# Side-chain recognition between a minibinder and a YdhG-like protein

The target was a YdhG-like domain-containing protein from Actinomycetes: MSAYDQWLAEVPSELKRQKLTEILQWIQRSYPDLTVEIKWKQPMFIDPEGHFIIAFSYSKPNILVAPEGYLIEQFSEKIIAAGYSHGKKLMRIGDNQAVDYDLLSDFIETNLKVRKGTVGFWHKS

The starting design was a 66-residue minibinder: MSKVKLTKKEIKALEEYLEEDVKDASELKIVMMQLGFSDYSEFMDFVEENMPDKKDKVLEIIKQNQ

The site combined a strand surface (Met44, Leu64, Ala66, Arg92) with loops bearing Trp40, Trp122 and the basic stretch Lys88–Lys89–Leu90. The binder met it mainly through its second helix, with further contacts from the first helix and adjoining loops.

All structures and binding effects here are a prediction model's estimates, not measurements. Every substitution was made in the binder, and each variant was compared with its parent, the best design up to that point.

## 1. Positions 16, 27, 35 and 38

Glu16 to Arg, Glu27 to Asp, Leu35 to Gly and Ser38 to Thr together sent computed binding sharply down, and were dropped. No reliable complex emerged. In the parent, Glu16 paired with target Lys88, while Glu27 lay against target Leu64 and Leu90 and paired with Arg92. Charge reversal or a shortened reach could have disrupted these pairs, and glycine may have destabilized the second helix.

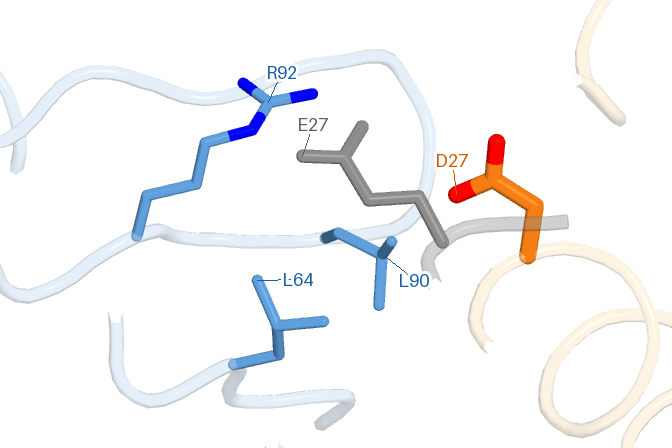
Glu27 to Asp near target Leu64, Leu90 and Arg92, with the old side chain gray, the new one orange and target residues blue. The close-ups each come from a single predicted structure, whose polar contacts are dashed; the description keeps to bonds found in a majority of the models.

## 2. Positions 16, 27, 32 and 39

Combining Glu16 to Asp, Glu27 to Asp, Met32 to Phe and Asp39 to Leu gave far lower predicted affinity, so the parent stayed. The binder's placement again became uncertain. Both salt-bridging acids were shortened, and a rigid ring replaced the flexible methionine against target Trp40. The recurrence of Asp27 made it a suspect, without proof.

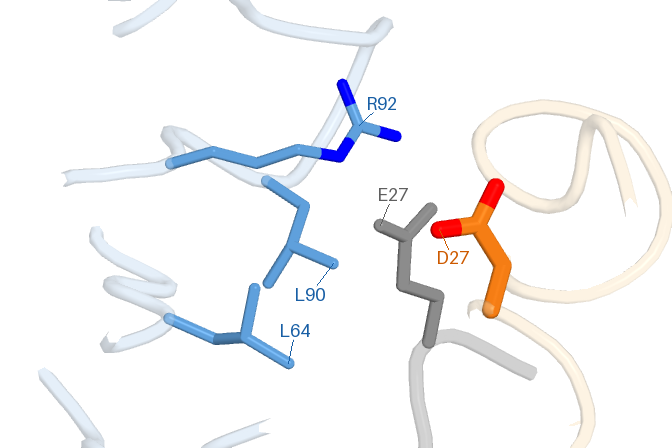
Glu27 to Asp beside target Leu64, Leu90 and Arg92.

## 3. Positions 16 and 26

With Glu16 to Asp and Ser26 to Ile, computed binding fell steeply, and neither was kept. The model could not settle on a binding mode. Ser26 had touched target Ser59 and hydrogen-bonded to the backbone of Tyr58. Isoleucine lacks that hydroxyl, and its branching near the backbone may have fitted poorly, though Asp16 could also have contributed.

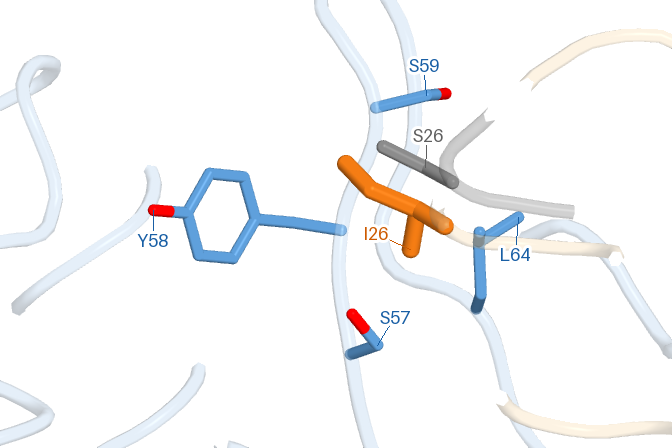
Ser26 to Ile among target Ser57, Tyr58, Ser59 and Leu64.

## 4. Position 29

Lys29 to Gln raised predicted affinity, and the variant became the parent. Both side chains rested on target Trp40, while binder Val31 lost contact with target Lys89. Shedding a positive charge near a lysine-rich site may have helped, but the contacts offered no clear explanation.

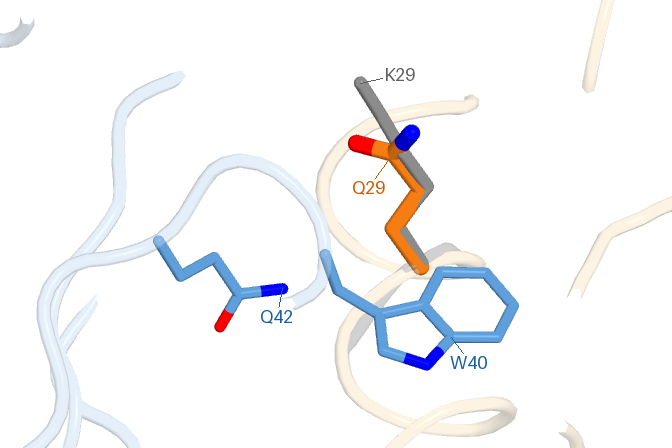
Lys29 to Gln near target Trp40 and Gln42.

## 5. Position 34

Gln34 to Glu left computed binding about level and was not adopted. Glutamate still lay against target Lys89 and Trp122, but traded hydrogen bonds to the Pro67 and Lys89 backbone for a salt bridge with Lys89. The binder shifted, its Asp21 pairing with target Lys88 as its Tyr17 and Asp21 lost hydrogen bonds. Gains and losses apparently cancelled.

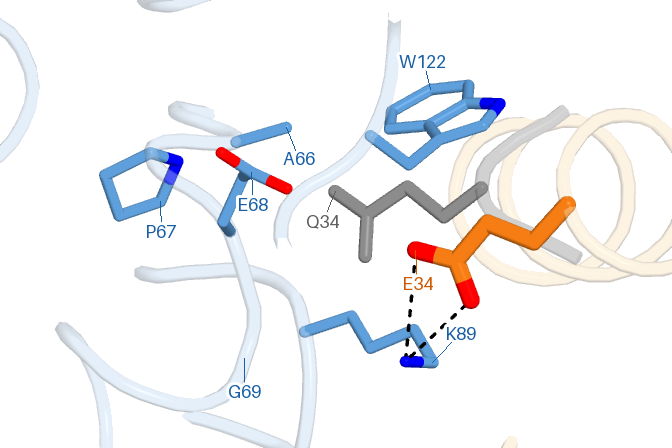
Gln34 to Glu near target Pro67, Glu68, Lys89 and Trp122.

## 6. Position 17

Computed binding went up with Tyr17 to Leu, which was carried forward. Tyrosine had covered target Gly87 and Lys88 and hydrogen-bonded to the backbone of Lys88 and Lys89. Leucine touched only Lys88, while binder Val31 regained target Lys89. The smaller residue may have let the second helix settle better against this loop.

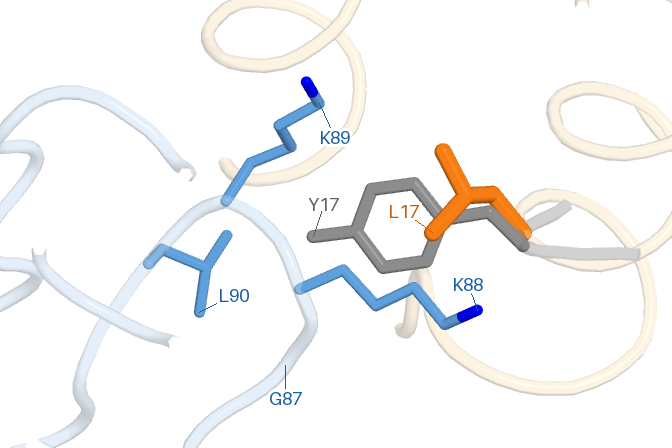
Tyr17 to Leu beside the target loop from Gly87 to Leu90.

## 7. Positions 26, 34, 39 and 42

Ser26 to Phe, Gln34 to Glu, Asp39 to Ser and Glu42 to Asp yielded higher predicted affinity, and all were retained. The binder shifted, and where serine had bonded to the target's Tyr58 backbone, Phe26 spread over target Gln42, Ala55, Phe56, Ser57, Leu64, Ala66 and Leu90. Glu34 paired with target Lys89, despite lying near the like-charged Glu68. Position 39 only grazed the target, and position 42 made no lasting contact. Burial of the ring on this largely nonpolar floor was the likeliest benefit, although it was not tested alone.

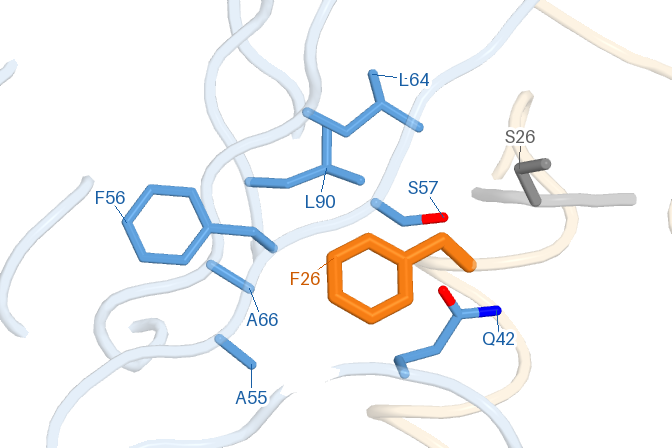
Ser26 to Phe against target Gln42, Ala55, Phe56, Ser57, Leu64, Ala66 and Leu90.

## 8. Positions 16 and 23

Predicted affinity was higher after Glu16 to Asp and Lys23 to Val, giving a new parent. Glu16 had by then lost steady contact, and Asp16 merely brushed target Lys88. Valine removed a positive charge that had skimmed target Arg92, perhaps easing repulsion. Nearby, binder Glu20 replaced Asp21 as the partner of target Lys88. Asp16, present in earlier setbacks, was evidently tolerable in this background.

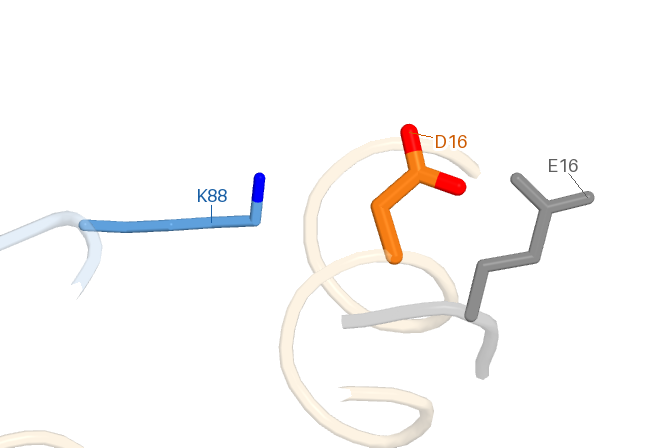
Glu16 to Asp near target Lys88.

## 9. Positions 24 and 27

Asp24 to Leu with Glu27 to Asp drove computed binding far down, and the pair was discarded. No dependable complex was predicted. Asp24 had paired with target Arg92, while Glu27 hydrogen-bonded to the backbone of target Lys88 and Lys89. Leucine cannot form the salt bridge, and aspartate may have been too short to reach the loop.

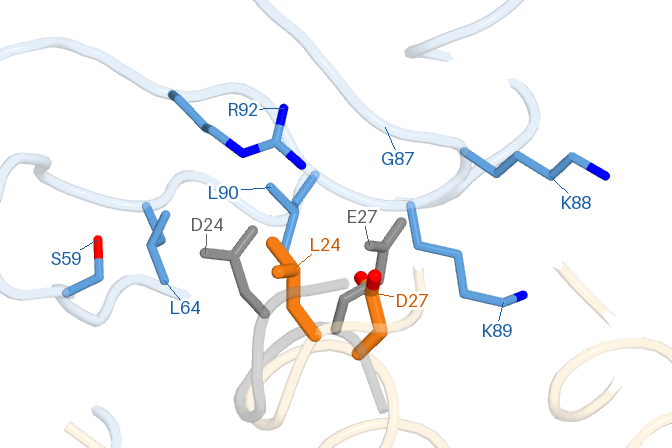
Glu27 to Asp and Asp24 to Leu near target Leu64, Lys88, Lys89, Leu90 and Arg92.

## 10. Positions 24, 33, 34 and 38

The set Asp24 to Glu, Met33 to Glu, Glu34 to Leu and Ser38 to Val had much lower predicted affinity and was rejected. Its docking was uncertain. Met33 had nestled among target Trp40, Met44 and Trp122, where burying a carboxylate would probably be costly. Leu34 also gave up the charge that paired with target Lys89, so the causes could not be separated.

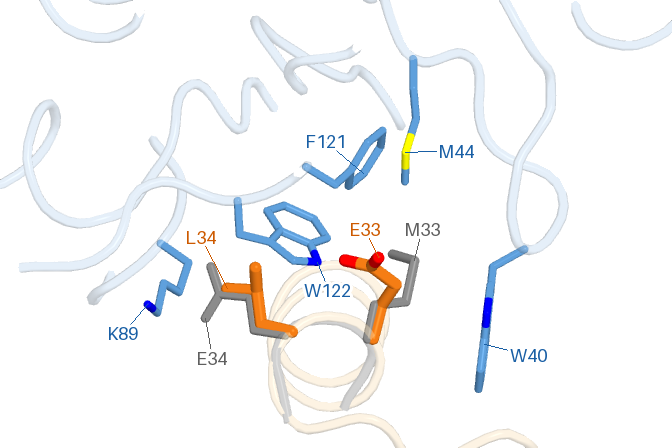
Met33 to Glu and Glu34 to Leu, laid onto the parent's pose, near target Trp40, Met44, Lys89 and Trp122.

## 11. Positions 26 and 34

Phe26 to Asp and Glu34 to Arg brought a large fall in computed binding, leaving the parent in place. The model found no convincing arrangement. A small acid replaced the ring on the strand surface, and a positive charge replaced the partner of target Lys89. Either mismatch could have mattered.

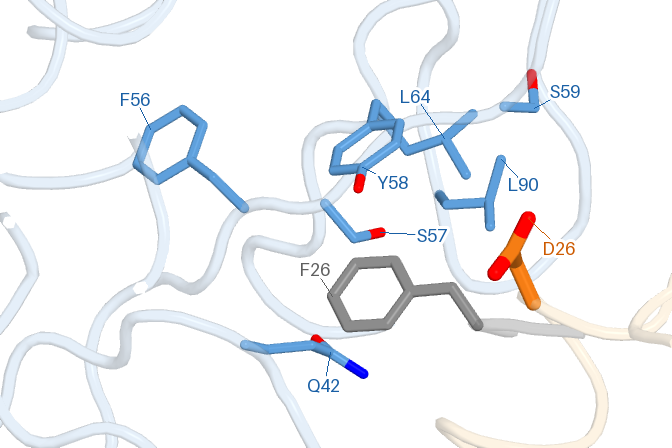
Phe26 to Asp near target Gln42, Phe56, Ser57, Leu64 and Leu90.

## 12. Positions 25 and 43

Computed binding rose with Ala25 to Lys and Phe43 to Leu, and both passed into the parent. Neither position steadily touched the target before or after. Elsewhere, binder Glu27 regained its salt bridge to target Arg92, and binder Gln66 hydrogen-bonded to target Ser57. Leu17 lost target Lys88, and Phe26 lost target Leu90. The effect was presumably indirect, perhaps through the packing of the binder's helices.

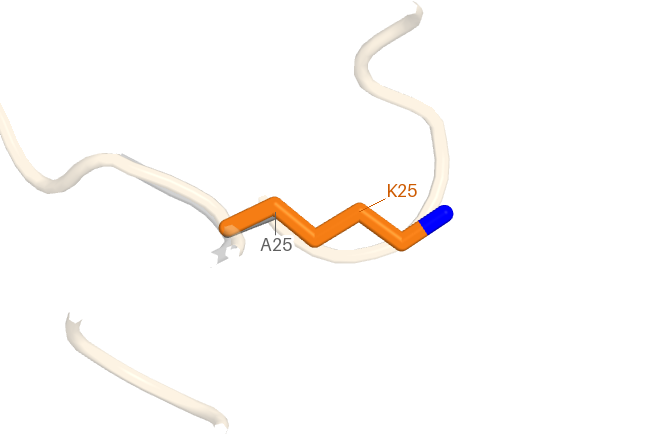
Ala25 to Lys, with no target residue close enough to be drawn.

## 13. Position 20

Glu20 to Trp made little difference to predicted affinity and was set aside. The indole lay against target Gly87 and Lys88 in place of the Lys88 salt bridge, and binder Glu27 lost its pairing with target Arg92. Added packing may have offset the lost ionic interactions.

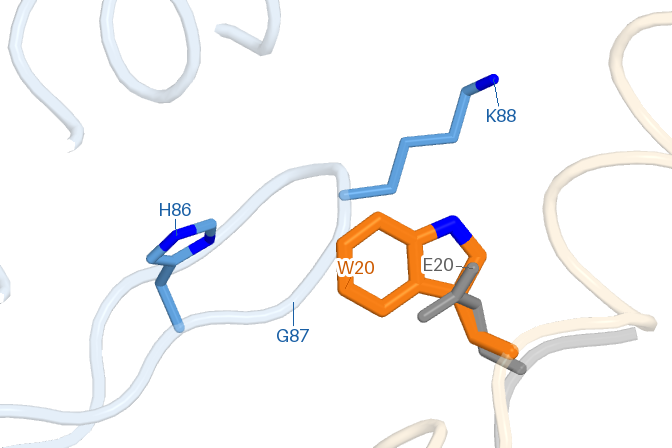
Glu20 to Trp beside target His86, Gly87 and Lys88.

## 14. Position 20

Computed binding held roughly steady with Glu20 to Asp, so glutamate stayed. The shorter acid kept the salt bridge to target Lys88 but no longer packed against it. A flexible lysine could presumably accommodate either length.

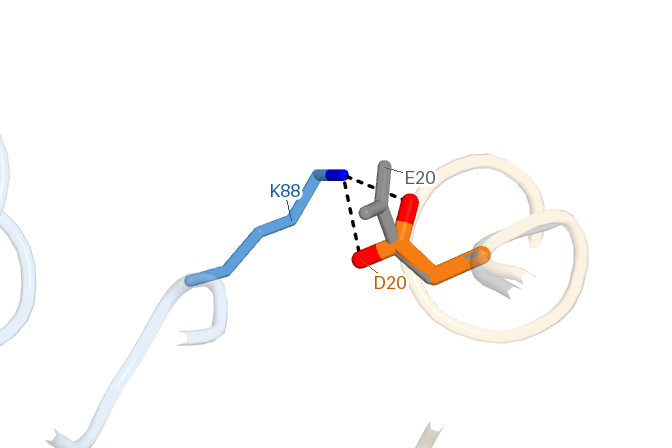
Glu20 to Asp beside target Lys88.

## 15. Position 24

Predicted affinity was far lower with Asp24 to Leu alone, which was rejected. Leucine preserved the packing on target Leu64 and Leu90 but lost the salt bridge to Arg92. Binder Glu27 and the Val22 backbone also let go of that arginine. Asp24 thus appeared to organize a polar network that nonpolar contact could not replace.

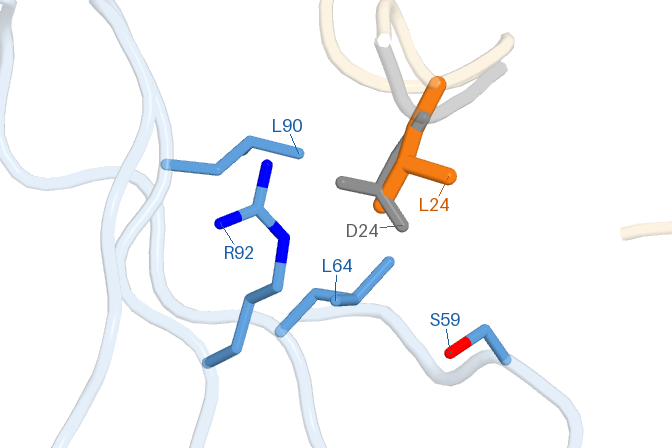
Asp24 to Leu near target Ser59, Leu64, Leu90 and Arg92.

## 16. Positions 26 and 30

Phe26 to Asp together with Ile30 to Leu lowered computed binding, and neither was taken up. Asp26 hydrogen-bonded to target Gln42 and Ser57 but abandoned Ala55, Phe56, Leu64 and Ala66. Leu30 touched target Gln42, whereas isoleucine had met Ala66, Lys89 and Trp122. The new hydrogen bonds apparently could not repay the lost packing.

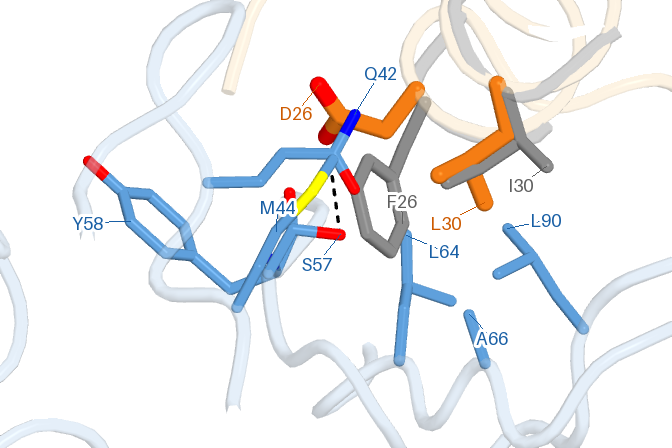
Phe26 to Asp and Ile30 to Leu near target Gln42, Ser57, Leu64 and Ala66.

## 17. Position 9

Lys9 to Glu left predicted affinity essentially unchanged and was not retained. Lysine had only grazed target Ser125, and glutamate made no lasting contact, suggesting that this charge was too peripheral to matter.

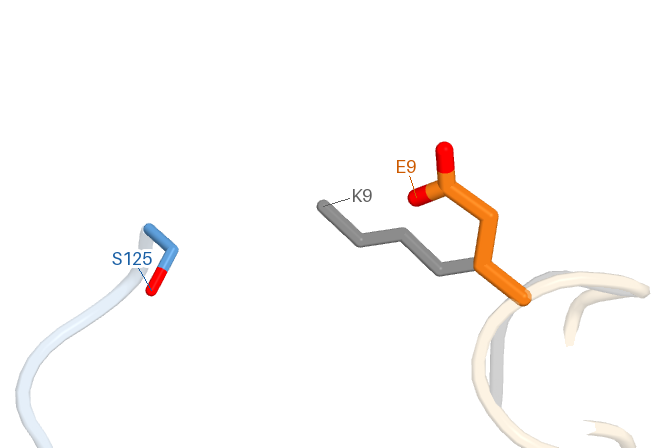
Lys9 to Glu near target Ser125.

## What the predictions favor

Variant 12 was the best overall, with a confidently modelled interface and much higher predicted affinity than the starting design. It carried Asp16, Leu17, Val23, Lys25, Phe26, Gln29, Glu34, Ser39, Asp42 and Leu43.

Its sequence was: MSKVKLTKKEIKALEDLLEEDVVDKFELQIVMMELGFSSYSDLMDFVEENMPDKKDKVLEIIKQNQ

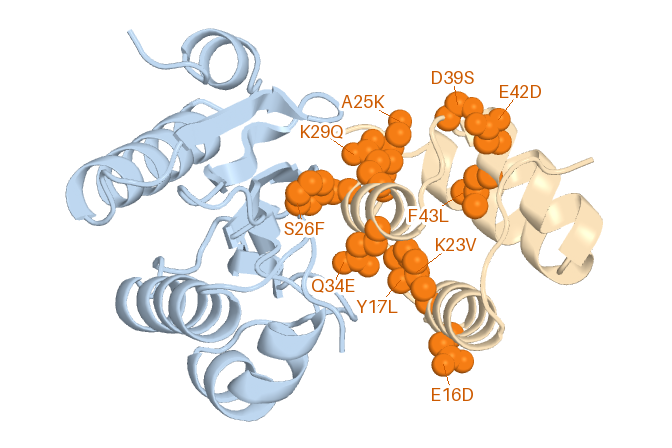
The final complex, with the target pale blue, the binder pale orange and side chains that differ from the start as orange spheres.

The predictions favor a nonpolar face on the binder's second helix: an aromatic ring at 26 on the target's strands, Ile30 against target Ala66 and Trp122, and Met33 among target Trp40, Met44 and Trp122. Neutral Gln29 is preferred to lysine beside target Trp40.

They also favor acids facing the target's basic residues. Asp24 with target Arg92 has the clearest support. Glu27 reaches both that arginine and the target's Lys88–Lys89 backbone, and Glu34 pairs with Lys89, although glutamine served about equally well. Position 20 accepts either acid or tryptophan, and leucine is preferred to tyrosine at 17.

The clearest change to avoid is replacing the acid at 24 with a nonpolar residue. Shortening Glu27, placing acids at 26 or 33, and putting isoleucine at 26 or arginine at 34 also look unfavorable, though each was tried only alongside other substitutions.